The target was the DUF6883 domain-containing protein from Entotheonella.

Target sequence: MKLPEGEKAMIPEGKLRNYCLNESHPRGRNKARVFRRALGVTADNPQLLERLIRQSAVEGDAVVLRQDAYGIYYRVELEVEGLHQRERLRTLWIIRHDEEVPRLISAFIV

Starting nanobody, numbered sequentially along the chain: QVQLQESGGGLVQPGGSLRLSCAASGDTSGIVIMGWYRQAPGHQRELVAVKPSKHPAGYTESVKGRFTISRDNARKMVYLQMNSLKPEDTAVYYCNAVKRLSGRTYGEGRQYWGQGTQVTVSS

Backbone model:
């Protein structure tokens, strides 16, 4: 199953630079370091990661994780070519009950 | 405001099939999602499947490929076709509906629940 409306997926402003690729983030720094080591992507050059996240939203294999008062949560996985090996990109999304497109929660290499 | 009534539960052998039904009544305008949850003894209620009104059905990994949710808007019904049933699928199954509240902005939706129907998968 594919992520609903994945071609219209929204990446919140600052999500990549300030969280997913922020190697100083209290909760996300280890995942950000993995992005640099596995893909060569940092906060200074986020464009490859943005392309891969949008590719996952359209092409990746999706499952539903849960639903709550805010919306439906999806996990998407996509295999991507890394600097040294193939990597598995996991992206997490919400479609809020009052919205129609997926909004990125997080992304990381598994 | 929204009433949900499940039916179709029962005892079935492993590998068998069941079809659950859920009838919605009352003020059903504004329902944006219908779905199924289940709860086994000693476990938390967990999502099984959802059918948003404007999007394709979604499934959890544990039931993907075995269960199919479908929705008949004219009859205000939602169904869960359960195939290749396993003992792990034994649970009370609950119908769920989410209604969008007018004027709410935080993605909030009001949830409604049925009383549940028992599914037992046992040899």
């Amino acid at each position: 199953m594919k992520l609903p409306e994945g071609e219209k997926a929204m990446i919140p402003e600052g999500k990549l630079r300030n969280y997913c690729l922020n190697e100083s983030h209290p909760r996300g720094r280890n995942k950000a370091r993995v992005f640099r080591r596995a893909l060569g992507v940092t906060a200074d050059n986020p464009q490859l990661l943005e392309r891969l996240i949008r590719q996952s939203a359209v092409e990746g294999d999706a499952v539903v994780l849960r639903q709550d008062a805010y919306g439906i949560y999806y996990r998407v996985e996509l295999e991507v070519e890394g600097l040294h090996q193939r990597e598995r990109l996991r992206t997490l999304w919400i479609i809020r009950h009052d919205e129609e497109v997926p909004r990125l929660i997080s992304a990381f290499i598994v | 405001q929204v009433q949900l009534q499940e039916s179709g539960g029962g005892l079935v052998q492993p590998g068998g099939s069941l079809r659950l039904s859920c009838a919605a009544s009352g003020d059903t305008s504004g329902i944006v999602i219908m779905g199924w949850y289940r709860q086994a003894p000693g476990h938390q209620r967990e999502l099984v499947a959802v059918k948003p009104s404007k999007h394709p059905a979604g499934y959890t990994e544990s039931v993907k490929g075995r269960f199919t949710i479908s929705r008949d808007n004219a009859r205000k019904m939602v169904y869960l076709q359960m195939n290749s049933l396993k003992p792990e699928d034994t649970a009370v199954y609950y119908c769920n509906a989410v209604k969008r509240l007018s004027g709410r902005t935080y993605g909030e939706g009001r949830q409604y629940w049925g009383q549940g129907t028992q599914v037992t998968v046992s040899s």

All structures and outcomes described here are predictions from a structural model and have not been verified by measurement.

The first step introduced G107K+E108L into CDR3. The binder's G107 had grazed target A69, Y70, H97 and D98, and its E108 had grazed A69. The variant was predicted to bind more avidly than the starting design and became the baseline. K107 lay against target D98, and L108 against A69 and Y70. Binder N96 gained a hydrogen bond to target Q67, while binder R100 lost one to the H97 backbone. A positive charge beside an aspartate and a hydrophobic group beside a tyrosine both plausibly helped, although their contributions were not separated.

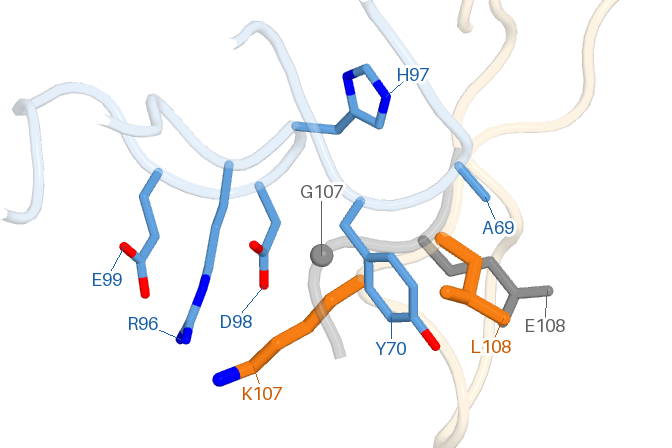
G107K+E108L near target A69, Y70, H97 and D98, with old side chains in gray, new ones in orange and target residues in blue. In every panel, a dashed line is a polar contact in that particular model; the text follows the consensus of the predictions, so the two can differ.

K54H replaced a CDR2 lysine that formed a salt bridge with target E100. The modelled interaction was essentially unaffected, and the baseline stood. H54 hardly reached E100, but the binder's neighbouring H55 gained a hydrogen bond to it. Either this compensated or the salt bridge had contributed little.

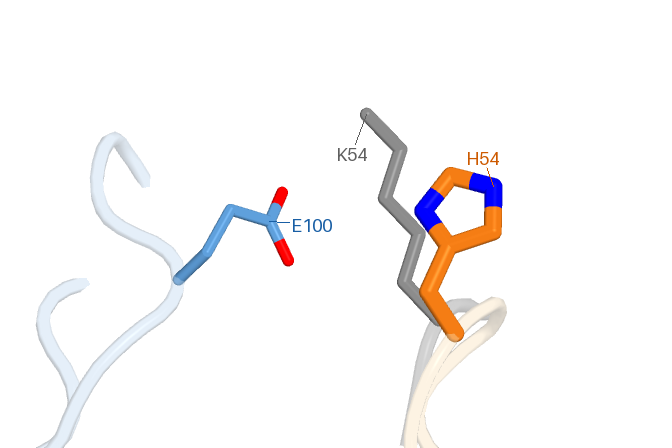
K54H beside target E100.

V50A shortened a CDR2 side chain that rested on target V64 and I72. With alanine in place, the binder was expected to bind less well, and the mutation was dropped. A50 only brushed I72, and binder P52 also lost its contact with that residue. The valine probably covered a hydrophobic patch too large for a methyl group, a loss that new contacts from binder V32, L47 and H55 did not offset.

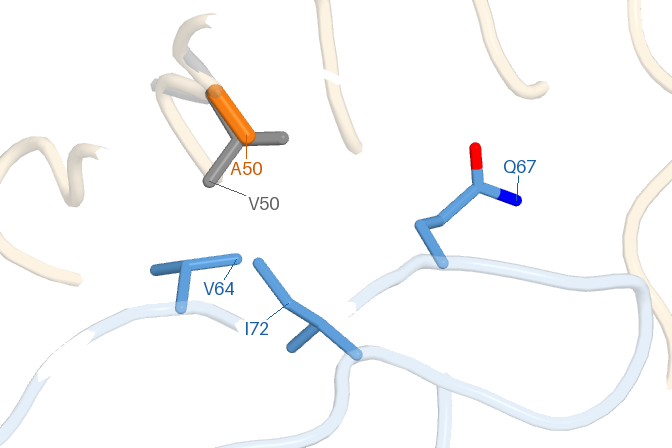
V50A with target V64, Q67 and I72.

The next step combined H55Q+K107G. In CDR2, H55 had contacted target P4 and E100 and hydrogen-bonded to the E100 backbone, while K107 had lain against target D98. The pair left a weaker predicted binder and was not kept. Q55 retained only P4, and G107 returned to glancing contacts. Binder Y106 moved against D98, but binder N96 lost its bond to target Q67. Reduced contact with the acidic target loop was a likely cause, though either mutation could have been responsible.

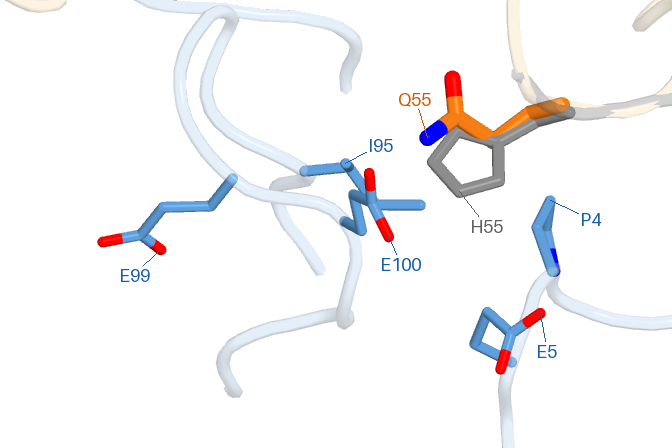
H55Q with target P4, I95 and E100.

Q111R changed a CDR3 glutamine that lightly touched target Q67 and D68. In a word, the prediction was worse, and the baseline was retained. R111 remained just as peripheral and formed no salt bridge with D68. Binder Y37 gained a hydrogen bond to the backbone of target Q67, but binder N96 lost its bond to that residue. The arginine may have disturbed this polar arrangement without adding a useful contact.

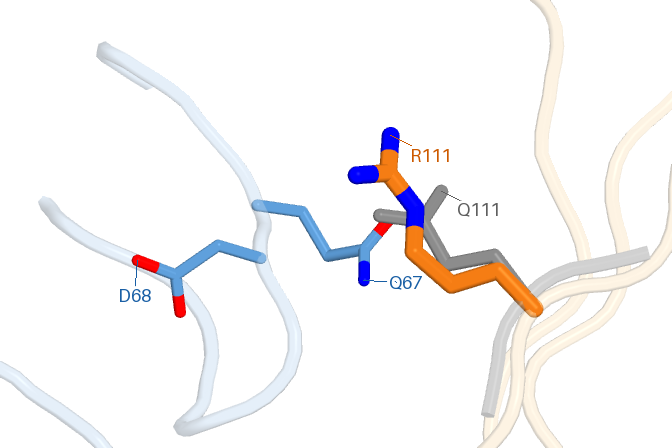
Q111R near target Q67 and D68.

G58R+N96T+L108A altered two binder loops. G58 in CDR2 had skimmed target M1 and V64; in CDR3, N96 had hydrogen-bonded to target Q67 and L108 had contacted A69 and Y70. The variant was predicted to bind far less avidly than the baseline and was discarded. It could not be placed reliably on the target, so no new contacts could be assigned. Crowding by arginine, loss of the asparagine's bond and removal of hydrophobic bulk were all possible causes.

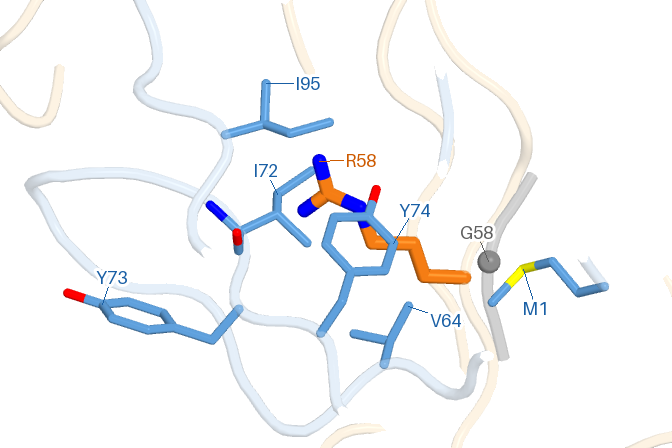
G58R near target M1, V64 and Y74, with the variant laid onto the earlier design's pose.

In P56L+K107I+G109Y, the original CDR2 proline had rested on target P4 and the lysine on D98, while G109 in CDR3 had made a backbone-to-backbone hydrogen bond with target A69. The computed interaction was disfavoured, and none of the mutations was kept. Neither L56 nor I107 held a stable contact. Y109 instead lay against target H97 and bonded to its backbone, while binder N96, V98 and R100 lost contacts with target Q67, H97 and D98, respectively. The tyrosine may have rearranged CDR3, but its effect was not isolated.

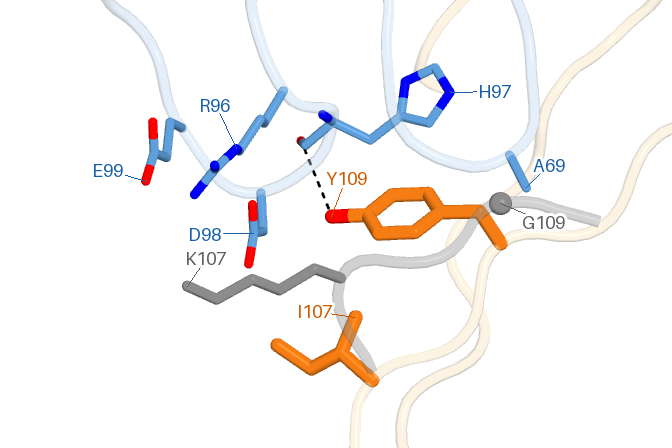
G109Y and K107I with target A69, H97 and D98.

I33L+P52L+L108Y changed a residue in each CDR. Binder I33 had contacted target Q67 and I72, P52 had contacted I72, and L108 had covered A69 and Y70. With these mutations, the binder was expected to bind much less well, and the baseline stood. L33 and L52 both met I72, and Y108 kept the leucine's partners. However, position 33 lost Q67, and binder P56 and K107 lost target P4 and D98, while binder L47 and H55 gained contacts. These modest changes did not readily explain so large a decline.

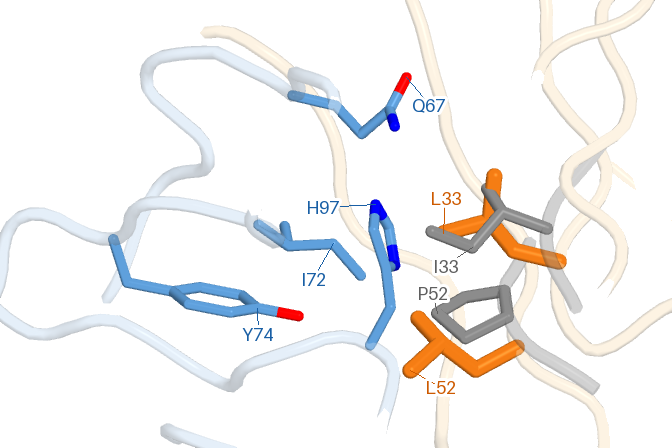
I33L and P52L with target Q67, I72 and H97.

I33T+P52T placed threonines where the CDR1 isoleucine had touched target Q67 and I72 and the CDR2 proline had touched I72. This left an about equally good predicted binder, and the baseline was unchanged. T33 hydrogen-bonded to Q67 and stayed against I72, whereas T52 scarcely reached I72. Binder V32 and L47 gained contacts with target H97 and V64. A gain at one position may have cancelled a loss at the other.

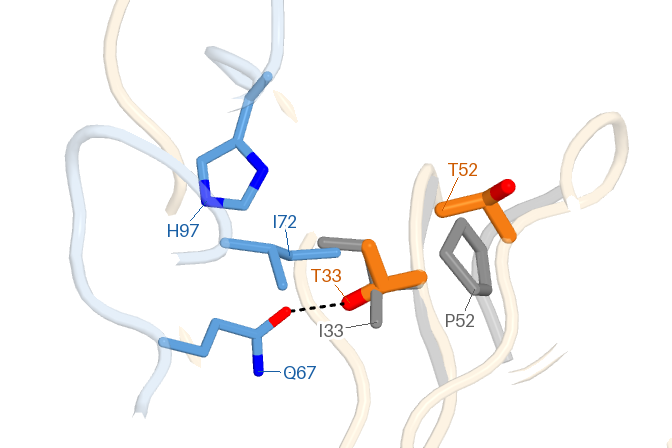
I33T+P52T with target Q67, I72 and H97.

Q111F returned to the CDR3 glutamine that grazed target Q67 and D68. The predicted effect was, in short, an improvement, and the variant became the baseline. F111 settled against both residues. Binder R100 regained its bond to the target H97 backbone but lost contact with D98, and binder V98 left H97. Since arginine had fared worse here, the site appeared to suit a flat, uncharged ring better than a flexible cation, despite the nearby aspartate.

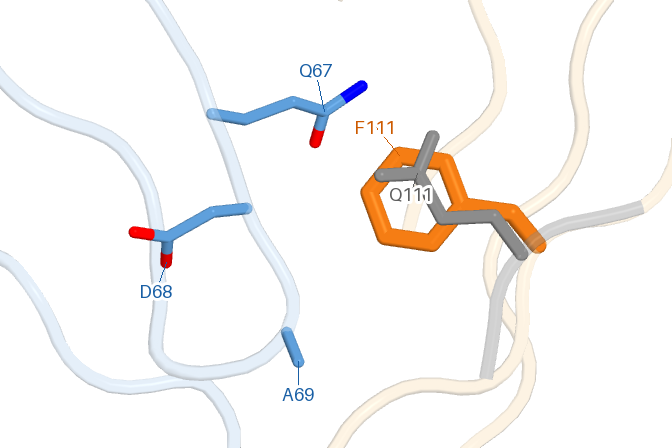
Q111F with target Q67, D68 and A69.

P52K+S53N+P56I remodelled CDR2. In the baseline, P52 only skirted target I72 and Y74, S53 had no lasting contact, and P56 rested on target P4. The variant was predicted to bind more avidly, and all three mutations were carried forward. K52 hydrogen-bonded to the target H97 backbone, N53 brushed E100, and I56 spanned P4, I95 and E100. Binder A57 gained a backbone hydrogen bond to target Y74, and binder L47 and Y59 met target V64 and M1. The K54 salt bridge, the H55 contact with P4 and the R100 backbone bond were lost from the binder. Replacing both prolines may have let the loop fit more closely, although no single mutation could be credited.

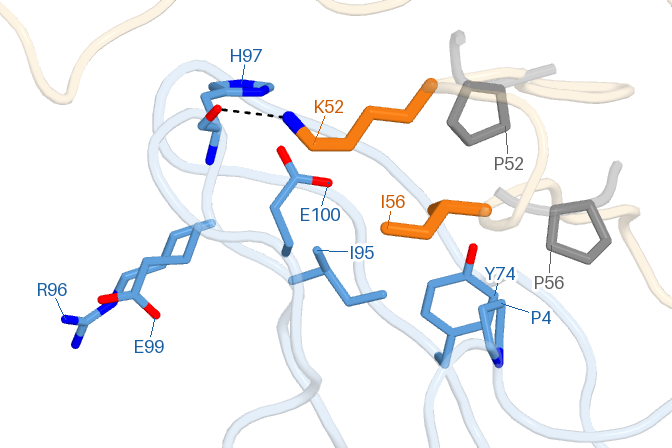
P56I and P52K with target P4, I95, H97 and E100.

K52Y replaced the new lysine, which bonded to the backbone of target H97. The modelled interaction was strongly disfavoured, and lysine was retained. Y52 lay against target E100 without making that bond, and binder I56 lost target I95. Binder R100 exchanged its packing against H97 for a backbone bond, and binder I33 gained contact with target Q67. The lysine's reach and charged amine probably suited this acidic loop better than a bulky ring did.

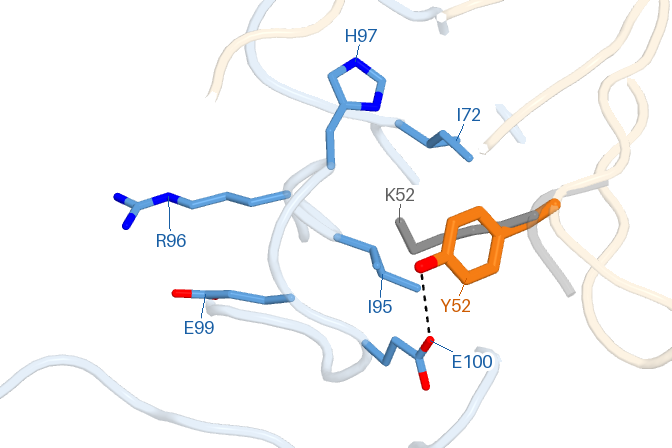
K52Y with target I95, H97, E99 and E100.

I33T was then made alone, at a CDR1 position that now contacted just target I72. With threonine in place, the binder was expected to bind better, and this became the baseline. T33 kept I72 and added a hydrogen bond to target Q67, while binder V32 came against target H97. Threonine's methyl and hydroxyl groups appeared to match this mixed nonpolar and polar site. The earlier neutral result could have reflected the accompanying P52T or the different CDR2.

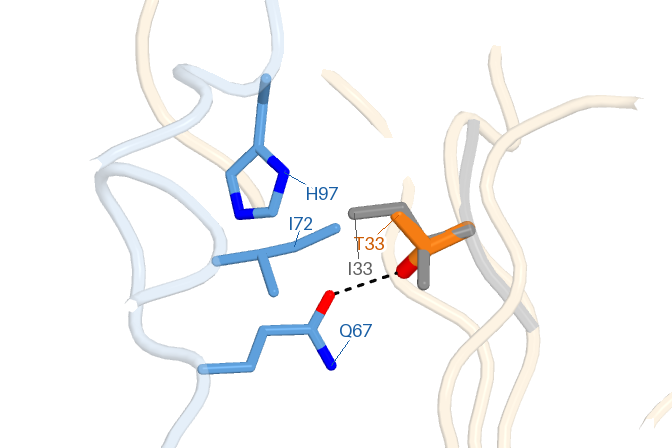
I33T with target Q67, I72 and H97.

V32E+A57F+Y106H again involved every CDR. Binder V32 had rested on target H97, A57 had bonded through its backbone to Y74, and Y106 had grazed D98. The combination left predicted binding about as strong as before and was not adopted. E32 largely withdrew from H97, F57 preserved the backbone bond, and H106 remained marginal. Binder T33 and Y59 lost target I72 and M1, while binder K52 and V98 gained target E100 and Q67. These exchanges may have balanced out.

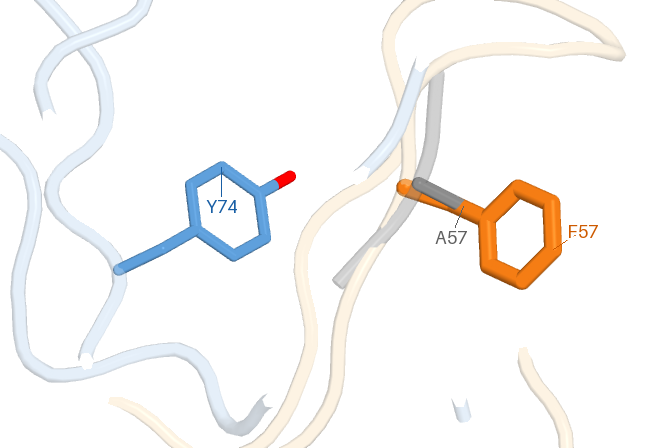
A57F beside target Y74.

N96L replaced the CDR3 asparagine that hydrogen-bonded to target Q67 with a nonpolar residue of similar size. Put briefly, the prediction was far worse, and the mutation was rejected. L96 made no consistent contact, and the binder shifted on the target. Its T33 left Q67 and I72 for the H97 backbone, and its V32 moved from H97 to D98 and E100. The amide therefore seemed to help position the binder, consistent with the poor result of the combination containing N96T.

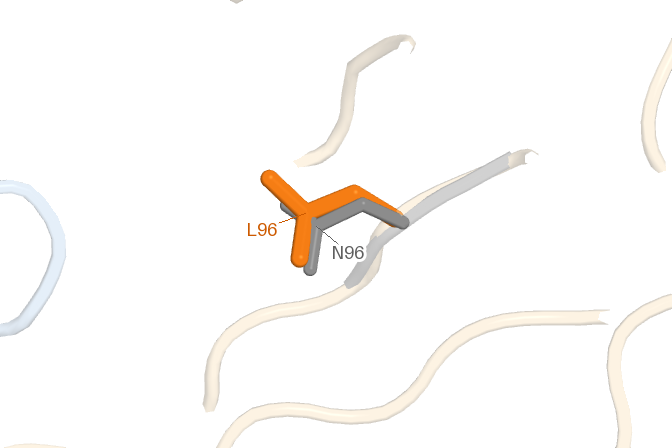
N96L with the old binder laid onto the new pose, where no target residue is close enough to be drawn.

R100T+Y106Q changed two CDR3 residues, an arginine lying against target H97 and D98 and a tyrosine at the fringe of D98. The variant was predicted to bind about as well as the baseline, which stayed in place. T100 kept only H97, Q106 had no persistent contact, and binder N53 gained a hydrogen bond to target E100. Neither original side chain appeared essential, although the new bond may have masked a loss.

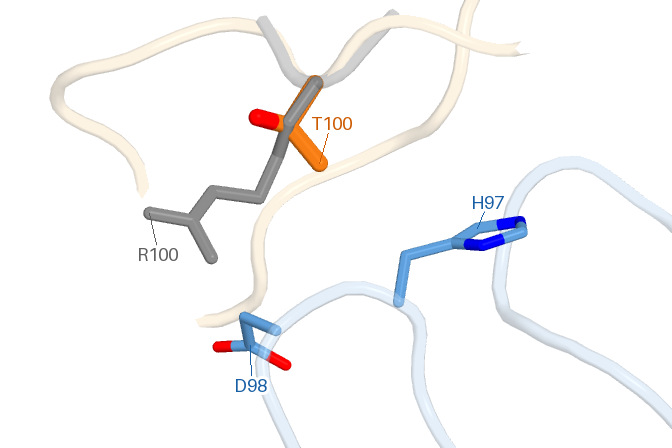
R100T with target H97 and D98.

Y59F removed the hydroxyl from a CDR2 tyrosine that contacted target M1 and made a backbone-to-backbone hydrogen bond with V64. The computed interaction was about unchanged, and tyrosine was kept. F59 lost M1 but preserved the bond to V64, suggesting that the main chain mattered more here than the hydroxyl.

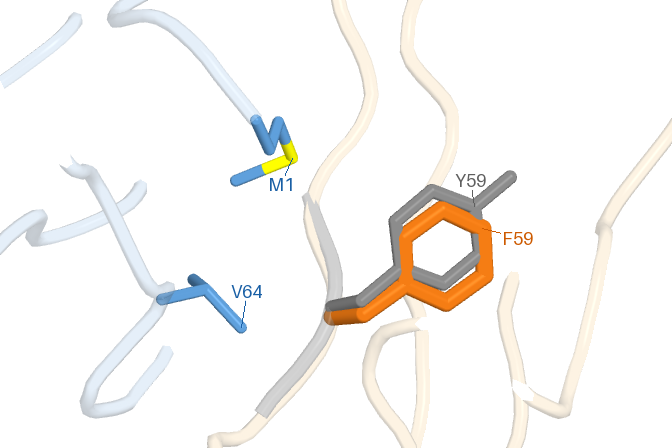
Y59F with target M1 and V64.

The best design overall carried I33T+P52K+S53N+P56I+G107K+E108L+Q111F. It was predicted to bind far better than the starting nanobody, with a confidently modelled interface.

Final sequence: QVQLQESGGGLVQPGGSLRLSCAASGDTSGIVTMGWYRQAPGHQRELVAVKKNKHIAGYTESVKGRFTISRDNARKMVYLQMNSLKPEDTAVYYCNAVKRLSGRTYKLGRFYWGQGTQVTVSS

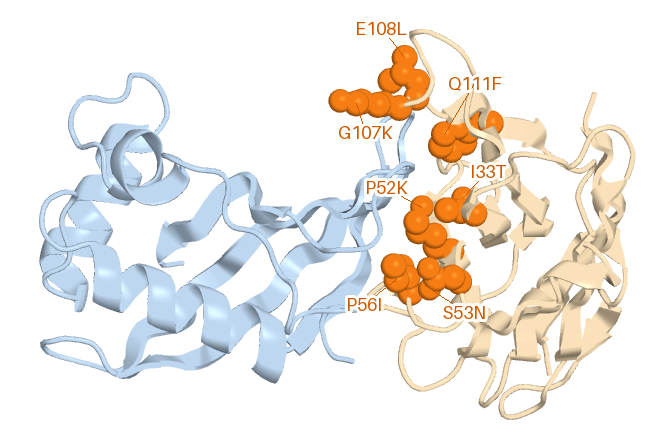
The whole final complex, with the target in pale blue, the binder in pale orange and side chains that differ from the start as orange spheres.

Taken together, the predictions favoured a binder that surrounded target Q67 with hydrogen-bonding side chains, namely T33, N96 and framework Y37, and laid the ring of F111 against it. They favoured nonpolar cover from binder V50 over target I72, I56 over P4 and I95, and L108 over A69 and Y70, although the last two were introduced only in combinations. The target's acidic loop from H97 to E100 was best met by a lysine at binder position 52, bonding to its backbone, with K107 alongside D98. Backbone hydrogen bonds from binder A57, Y59 and G109, and salt bridges from framework E61 and K64 to target R75 and D61, completed the modelled interface, though their importance was not tested in isolation.

Binder positions 32, 54, 57, 59, 100 and 106 tolerated the substitutions tried. The predictions argued against leucine at 96, tyrosine at 52, alanine at 50 and arginine at 111. In general, they favoured side chains that reached and complemented a particular patch of the target while preserving the hydrogen bonds around its Q67.